# Reshaping a minibinder for an 8-oxo-dGTP diphosphatase

The surface covered by this 77-residue minibinder consisted largely of loops and strands, offering both nonpolar side chains to rest against and exposed backbone for hydrogen bonds. It belonged to an 8-oxo-dGTP diphosphatase from Actinomycetes.

Target sequence: MTDVLPAGQGGPLIVAAALVREGAFFAARRTYPPTLAGLWEFPGGKCEPGEDAHTALRRECREELGVEIAVHDEVRPGPDAGPGAASGAGSAERADGPQGAAGDWAGWTLANGLRMRVFRASLLTGEPRLTDAHDDGAWLPLDPAALEVPWIPADVPIVERLLALWARQTARGPGR

Starting binder: MSKAERLIKELEEHEEIARKAKAGEISKEEAKEEVKKFLEDFNAKHIQNANKAVLRAFFRLHNLYVAIFEPGNSDYY

The binder's second helix lay along target residues Pro34 to Ala37, its third helix reached Leu39, Ala111 and Pro153, and its tail ran past Asn112 toward Arg30 and Glu41. All structures and binding effects here were computed, with none measured experimentally. Each design made replacements in the binder that was best at the time, the current lead, and was compared with it.

## Design 1: threonine in place of Asn43

Asn43, on the second helix, hydrogen-bonded to the target backbone at Thr35 and Ala37. Threonine brought a predicted gain and became part of the current lead.

It kept only the Thr35 bond. Elsewhere, binder Phe58 took over target Leu39 from Phe59, and binder His62 reached target Pro153, so the benefit may have come from reseating the third helix.

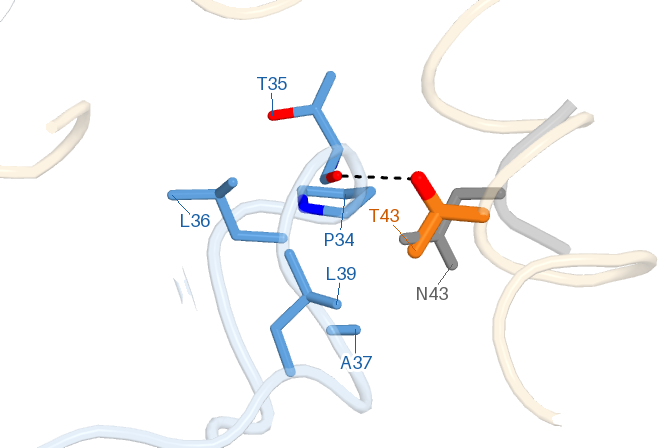
Threonine in place of Asn43 near target Thr35 and Ala37, with the old side chain gray, the new one orange and target residues blue. Throughout, dashed lines are the polar contacts of just the one model drawn; only those that persist from model to model count as bonds in the text.

## Design 2: tyrosine in place of Ser74

Ser74, in the tail, rested against target Lys46. With tyrosine, the modelled interface deteriorated, and serine stayed.

The ring added contacts with target Ile14 and Gly45, but its bulk may have strained the tail's fit.

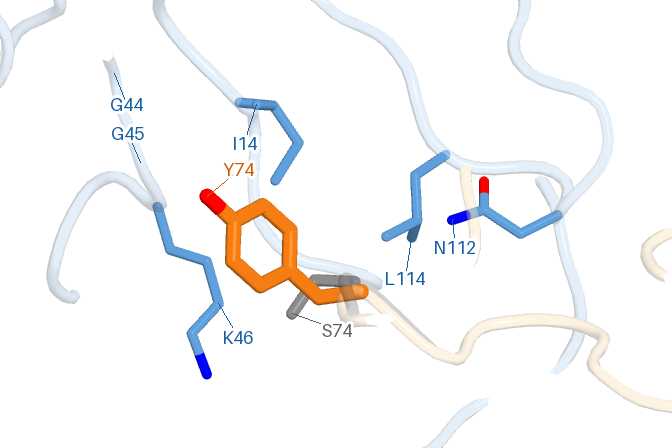
Tyrosine in place of Ser74, beside target Ile14, Gly45 and Lys46.

## Design 3: valine in place of Phe58, phenylalanine in place of Ser74

Phe58 touched target Leu39, and Ser74 touched target Lys46. The pair produced a large predicted loss and was dropped.

The binder shifted: Val58 had no steady partner, while Phe74 met target Gly11, Pro12 and Leu114. Lost nonpolar packing, a bulkier tail or both could have been responsible.

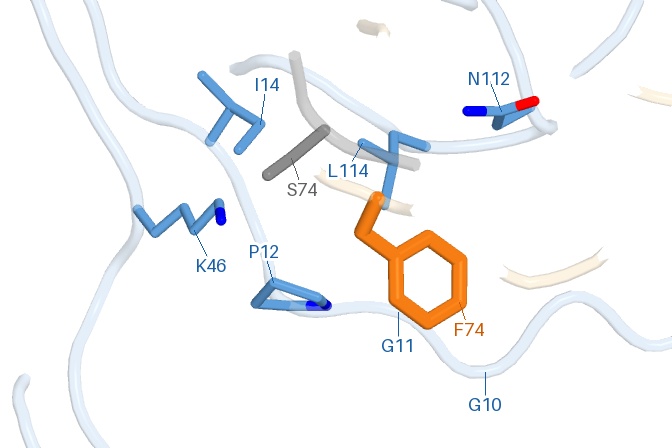
Phenylalanine in place of Ser74, with target Gly11, Pro12, Lys46 and Leu114.

## Design 4: isoleucine in place of Asn63

Asn63, on the third helix, lay against target Ala111. The replacement was predicted to be damaging, so the current lead stood.

Isoleucine contacted target Pro153 instead. A compact polar side chain may have fitted better beside the Ala111 loop.

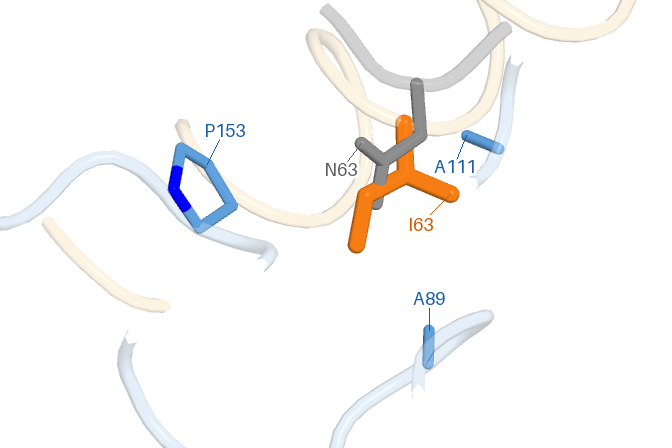
Isoleucine in place of Asn63, with target Ala111 and Pro153.

## Design 5: histidine in place of Pro71

Pro71, in the tail, only grazed target Asn112. Histidine gave a predicted loss and was not kept.

It brushed target Asn112 and Gly113, which explained little. Proline restricts backbone rotation and may have helped shape the tail.

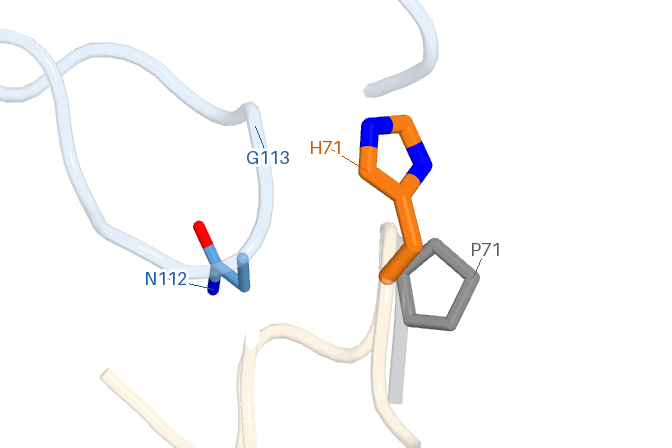
Histidine in place of Pro71, near target Asn112 and Gly113.

## Design 6: proline in place of Glu70, lysine in place of Tyr77

Glu70 scarcely reached target Asn112. The terminal Tyr77 hydrogen-bonded to target Glu41 and nestled among Leu110, Met116, Ile152 and Ala154. The modelled interface deteriorated sharply, leaving the current lead unchanged.

The binder could not be placed reliably. Lysine may have suited the nonpolar pocket poorly, or proline may have distorted the tail.

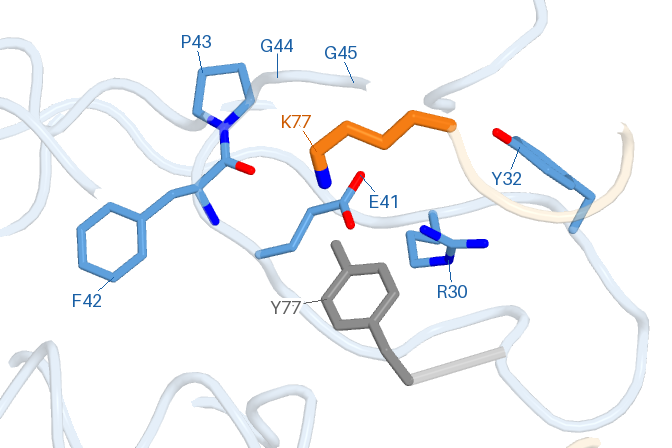
Lysine in place of Tyr77, overlaid on the earlier pose near target Arg30, Tyr32 and Glu41.

## Design 7: replacements at Glu40, Val66, Asn73 and Tyr76

This design put glutamine in place of Glu40, alanine in place of Val66, leucine in place of Asn73 and isoleucine in place of Tyr76. Glu40 and Tyr76 touched the target's Pro33–Thr35 stretch, Val66 met target Ala111 and Asn112, and both tail residues bonded to Asn112 through their backbones. A large predicted loss ruled the set out.

No dependable binding arrangement emerged. Several supports may have weakened together.

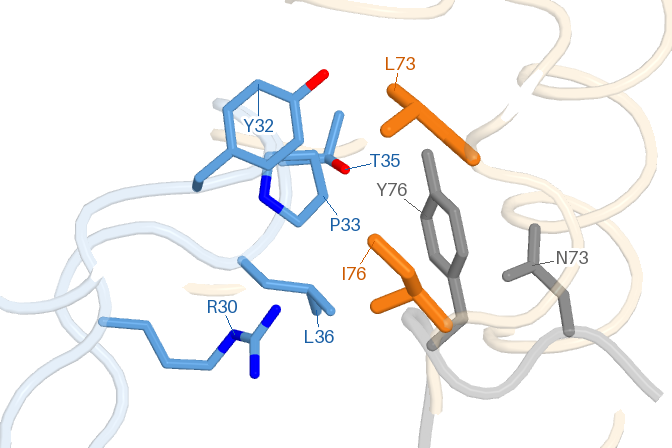
Isoleucine in place of Tyr76 and leucine in place of Asn73, with target Tyr32, Pro33 and Thr35.

## Design 8: replacements at Thr43, Ser74, Tyr76 and Tyr77

Here serine stood in place of Thr43, aspartate in place of Ser74, threonine in place of Tyr76 and tryptophan in place of Tyr77. The originals' target partners included Thr35, Lys46, Pro33 and Glu41, respectively. The combination was predicted to be severely damaging and was discarded.

The binder's position became uncertain. Losing both tail tyrosines was a plausible cause, though no replacement was isolated.

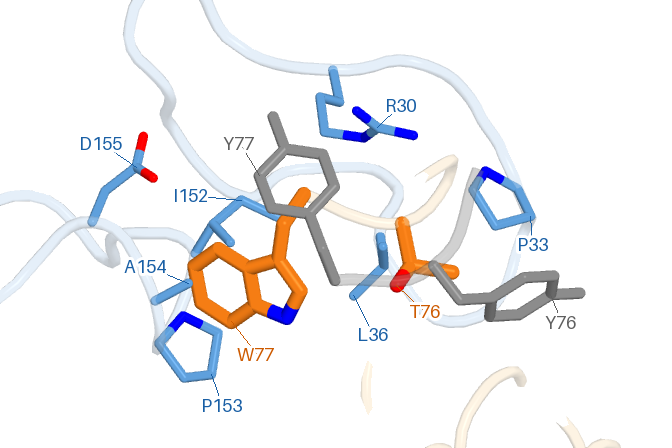
Tryptophan in place of Tyr77 and threonine in place of Tyr76, overlaid on the earlier pose near target Pro33, Ile152 and Ala154.

## Design 9: phenylalanine in place of Asn63, glutamate in place of Tyr77

Asn63 contacted target Ala111, while Tyr77 occupied the pocket by target Glu41. The predicted loss was large, and neither replacement survived.

The new contacts could not be trusted. Glutamate might have been repelled by Glu41, and phenylalanine might have crowded the Ala111 loop.

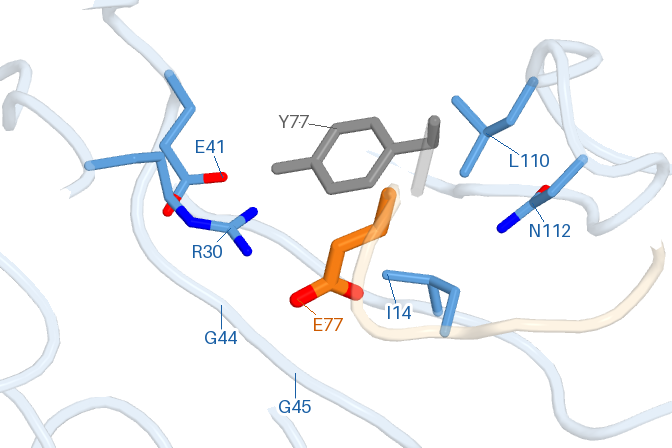
Glutamate in place of Tyr77, with target Ile14, Arg30, Glu41 and Leu110.

## Design 10: valine in place of Glu70

Glu70, near the start of the tail, made only glancing contact with target Asn112. Valine was predicted to be highly damaging, so glutamate remained.

This single replacement left the binder without a reliable placement. Such a faint contact hardly explained that, but position 70 may have influenced the tail's conformation.

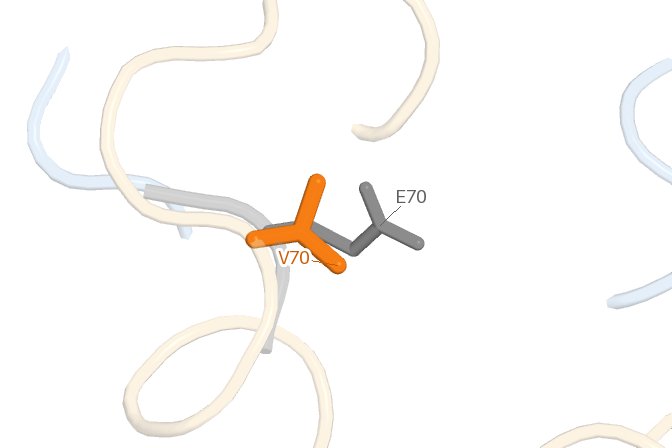
Valine in place of Glu70, with no target residue close enough to draw.

## Design 11: replacements at Glu33, Thr43, Lys52 and Asp75

The binder received lysine in place of Glu33, valine in place of Thr43, leucine in place of Lys52 and glutamate in place of Asp75. Glu33 and Lys52 had no steady target partners. Thr43 bonded to target Thr35, and Asp75 engaged target Arg30 and Tyr32. The modelled interface deteriorated greatly, and the current lead held.

Glu75 preserved its contacts, but Val43, lacking a hydroxyl, lost the Thr35 hydrogen bond. Binder Tyr77 also lost its bond to target Glu41. Both losses probably contributed.

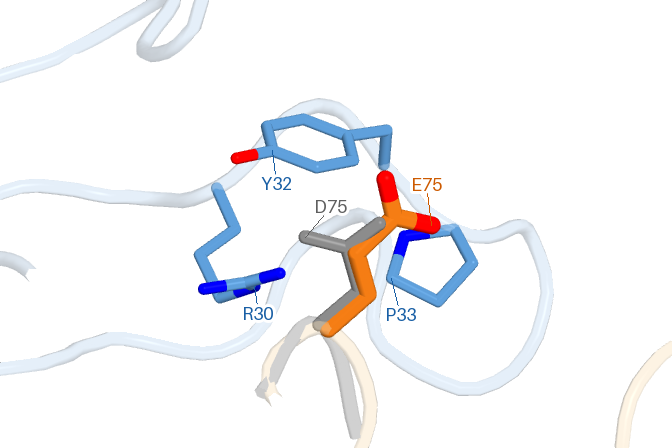
Glutamate in place of Asp75, beside target Arg30, Tyr32 and Pro33.

## Design 12: isoleucine in place of Phe58

Phe58 leaned from the third helix onto target Leu39. A large predicted loss followed its replacement, so phenylalanine stayed.

Like valine earlier, isoleucine made no steady target contact. Binder Ile47 gained target Pro150, while Thr43 stopped packing against target Thr35. The shorter, branched side chains apparently lacked the ring's reach.

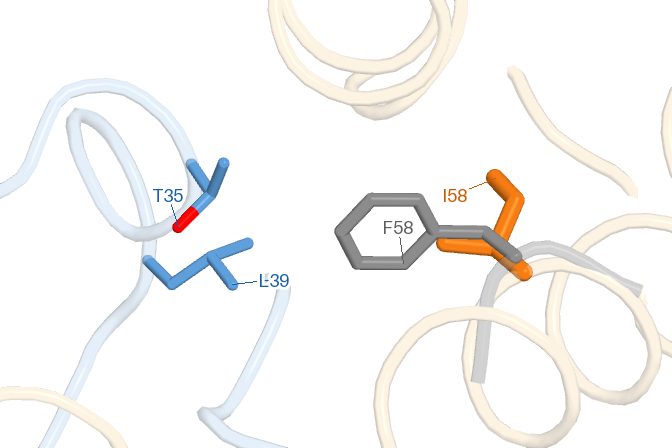
Isoleucine in place of Phe58, with target Thr35 and Leu39.

## Design 13: arginine in place of Leu55, asparagine in place of Phe59

On the third helix, Leu55 had no lasting target contact, while Phe59 touched target Pro153 and Val156. The modelled interface improved, and both replacements entered the current lead.

Arg55 hydrogen-bonded to the target backbone at Glu148 and Val149 and lay against Pro150. Asn59 retained the Pro153 contact. Arginine's length and hydrogen-bond donors suit exposed carbonyls, a likely benefit, although neither replacement was tested alone.

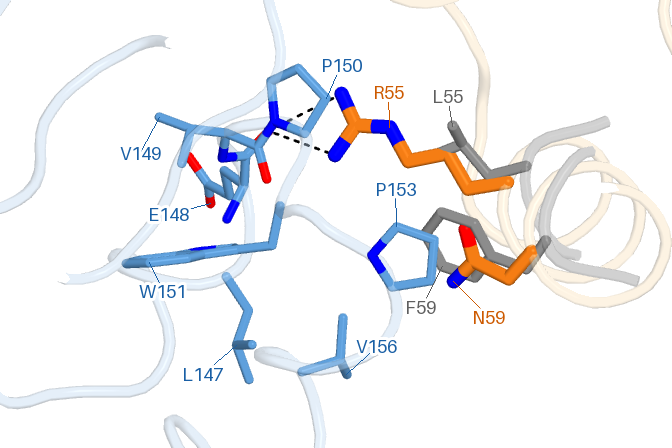
Arginine in place of Leu55 and asparagine in place of Phe59, with target Glu148, Val149, Pro150 and Pro153.

## Design 14: threonine in place of Val66, glycine in place of Glu70

Val66 sat against target Ala111 and Asn112, with Glu70 skimming the latter. These replacements gave a large predicted loss and were set aside.

No clear docking position remained. Threonine may have disturbed a nonpolar contact, or glycine may have loosened the tail.

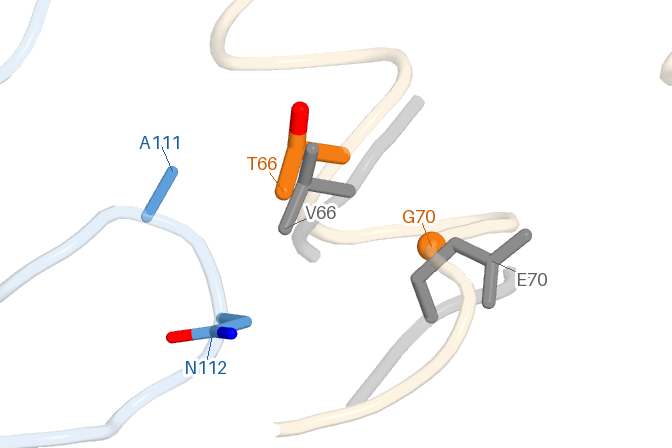
Threonine in place of Val66 and glycine in place of Glu70, near target Ala111 and Asn112.

## Design 15: replacements at Glu12, Ser27, Lys52 and Asn63

This design carried lysine in place of Glu12, aspartate in place of Ser27, leucine in place of Lys52 and aspartate in place of Asn63. Only Asn63 had steadily touched the target, at Ala111. The set was predicted to be advantageous and became the current lead.

Asp63, similar in shape to asparagine, kept that contact, and the other three gained none. Binder His62 added a hydrogen bond to target Thr35, while Tyr77 traded target Leu110 for Ile14. The benefit may have been indirect and could not be assigned to one replacement.

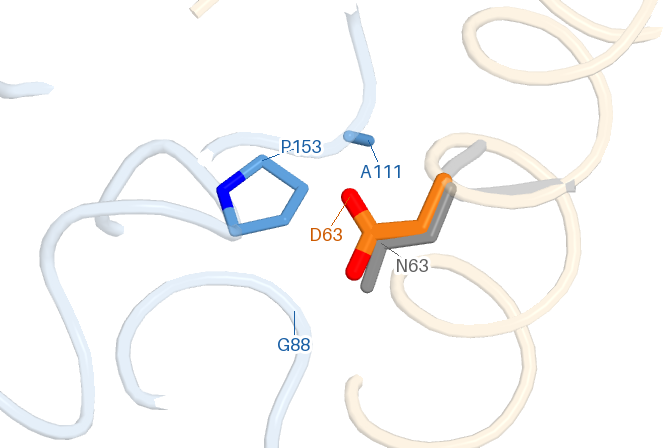
Aspartate in place of Asn63, with target Gly88, Ala111 and Pro153.

## The resulting binder

Design 15, which also carried the replacements from designs 1 and 13, was best overall, with a confidently modelled interface and a large predicted gain over the start.

Final sequence: MSKAERLIKELKEHEEIARKAKAGEIDKEEAKEEVKKFLEDFTAKHIQNANLAVRRAFNRLHDLYVAIFEPGNSDYY

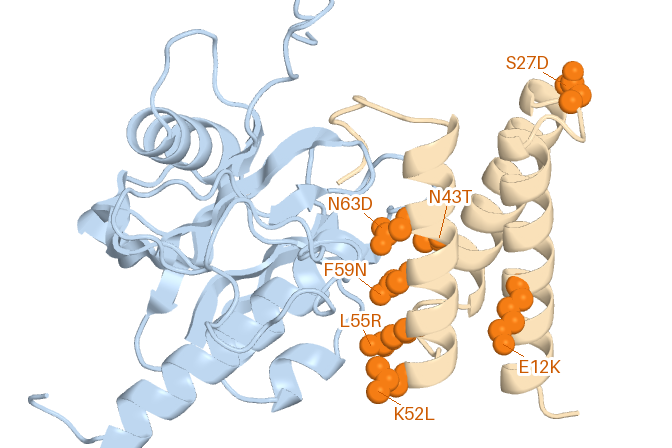
The final complex, with the target pale blue, the binder pale orange and side chains that differ from the start as orange spheres.

## What this target wanted

On the binder's helices, the predictions favored hydrogen-bond donors facing exposed target backbone: threonine at 43 for Thr35, and arginine at 55 for Leu147 through Val149, introduced alongside Asn59. They also favored an aromatic ring at 58 against target Leu39 and a compact polar residue at 63 beside target Ala111. Binder His62 and Val66 completed that face.

In the tail, the predictions favored keeping Glu70, Pro71 and a small residue at 74. Tyr76 and Tyr77 also appeared worth preserving, though they were replaced only in combinations. The changes to avoid were shorter branched side chains at 58, bulky or nonpolar ones at 63, aromatic rings at 74, and casual replacement of tail residues that made little contact.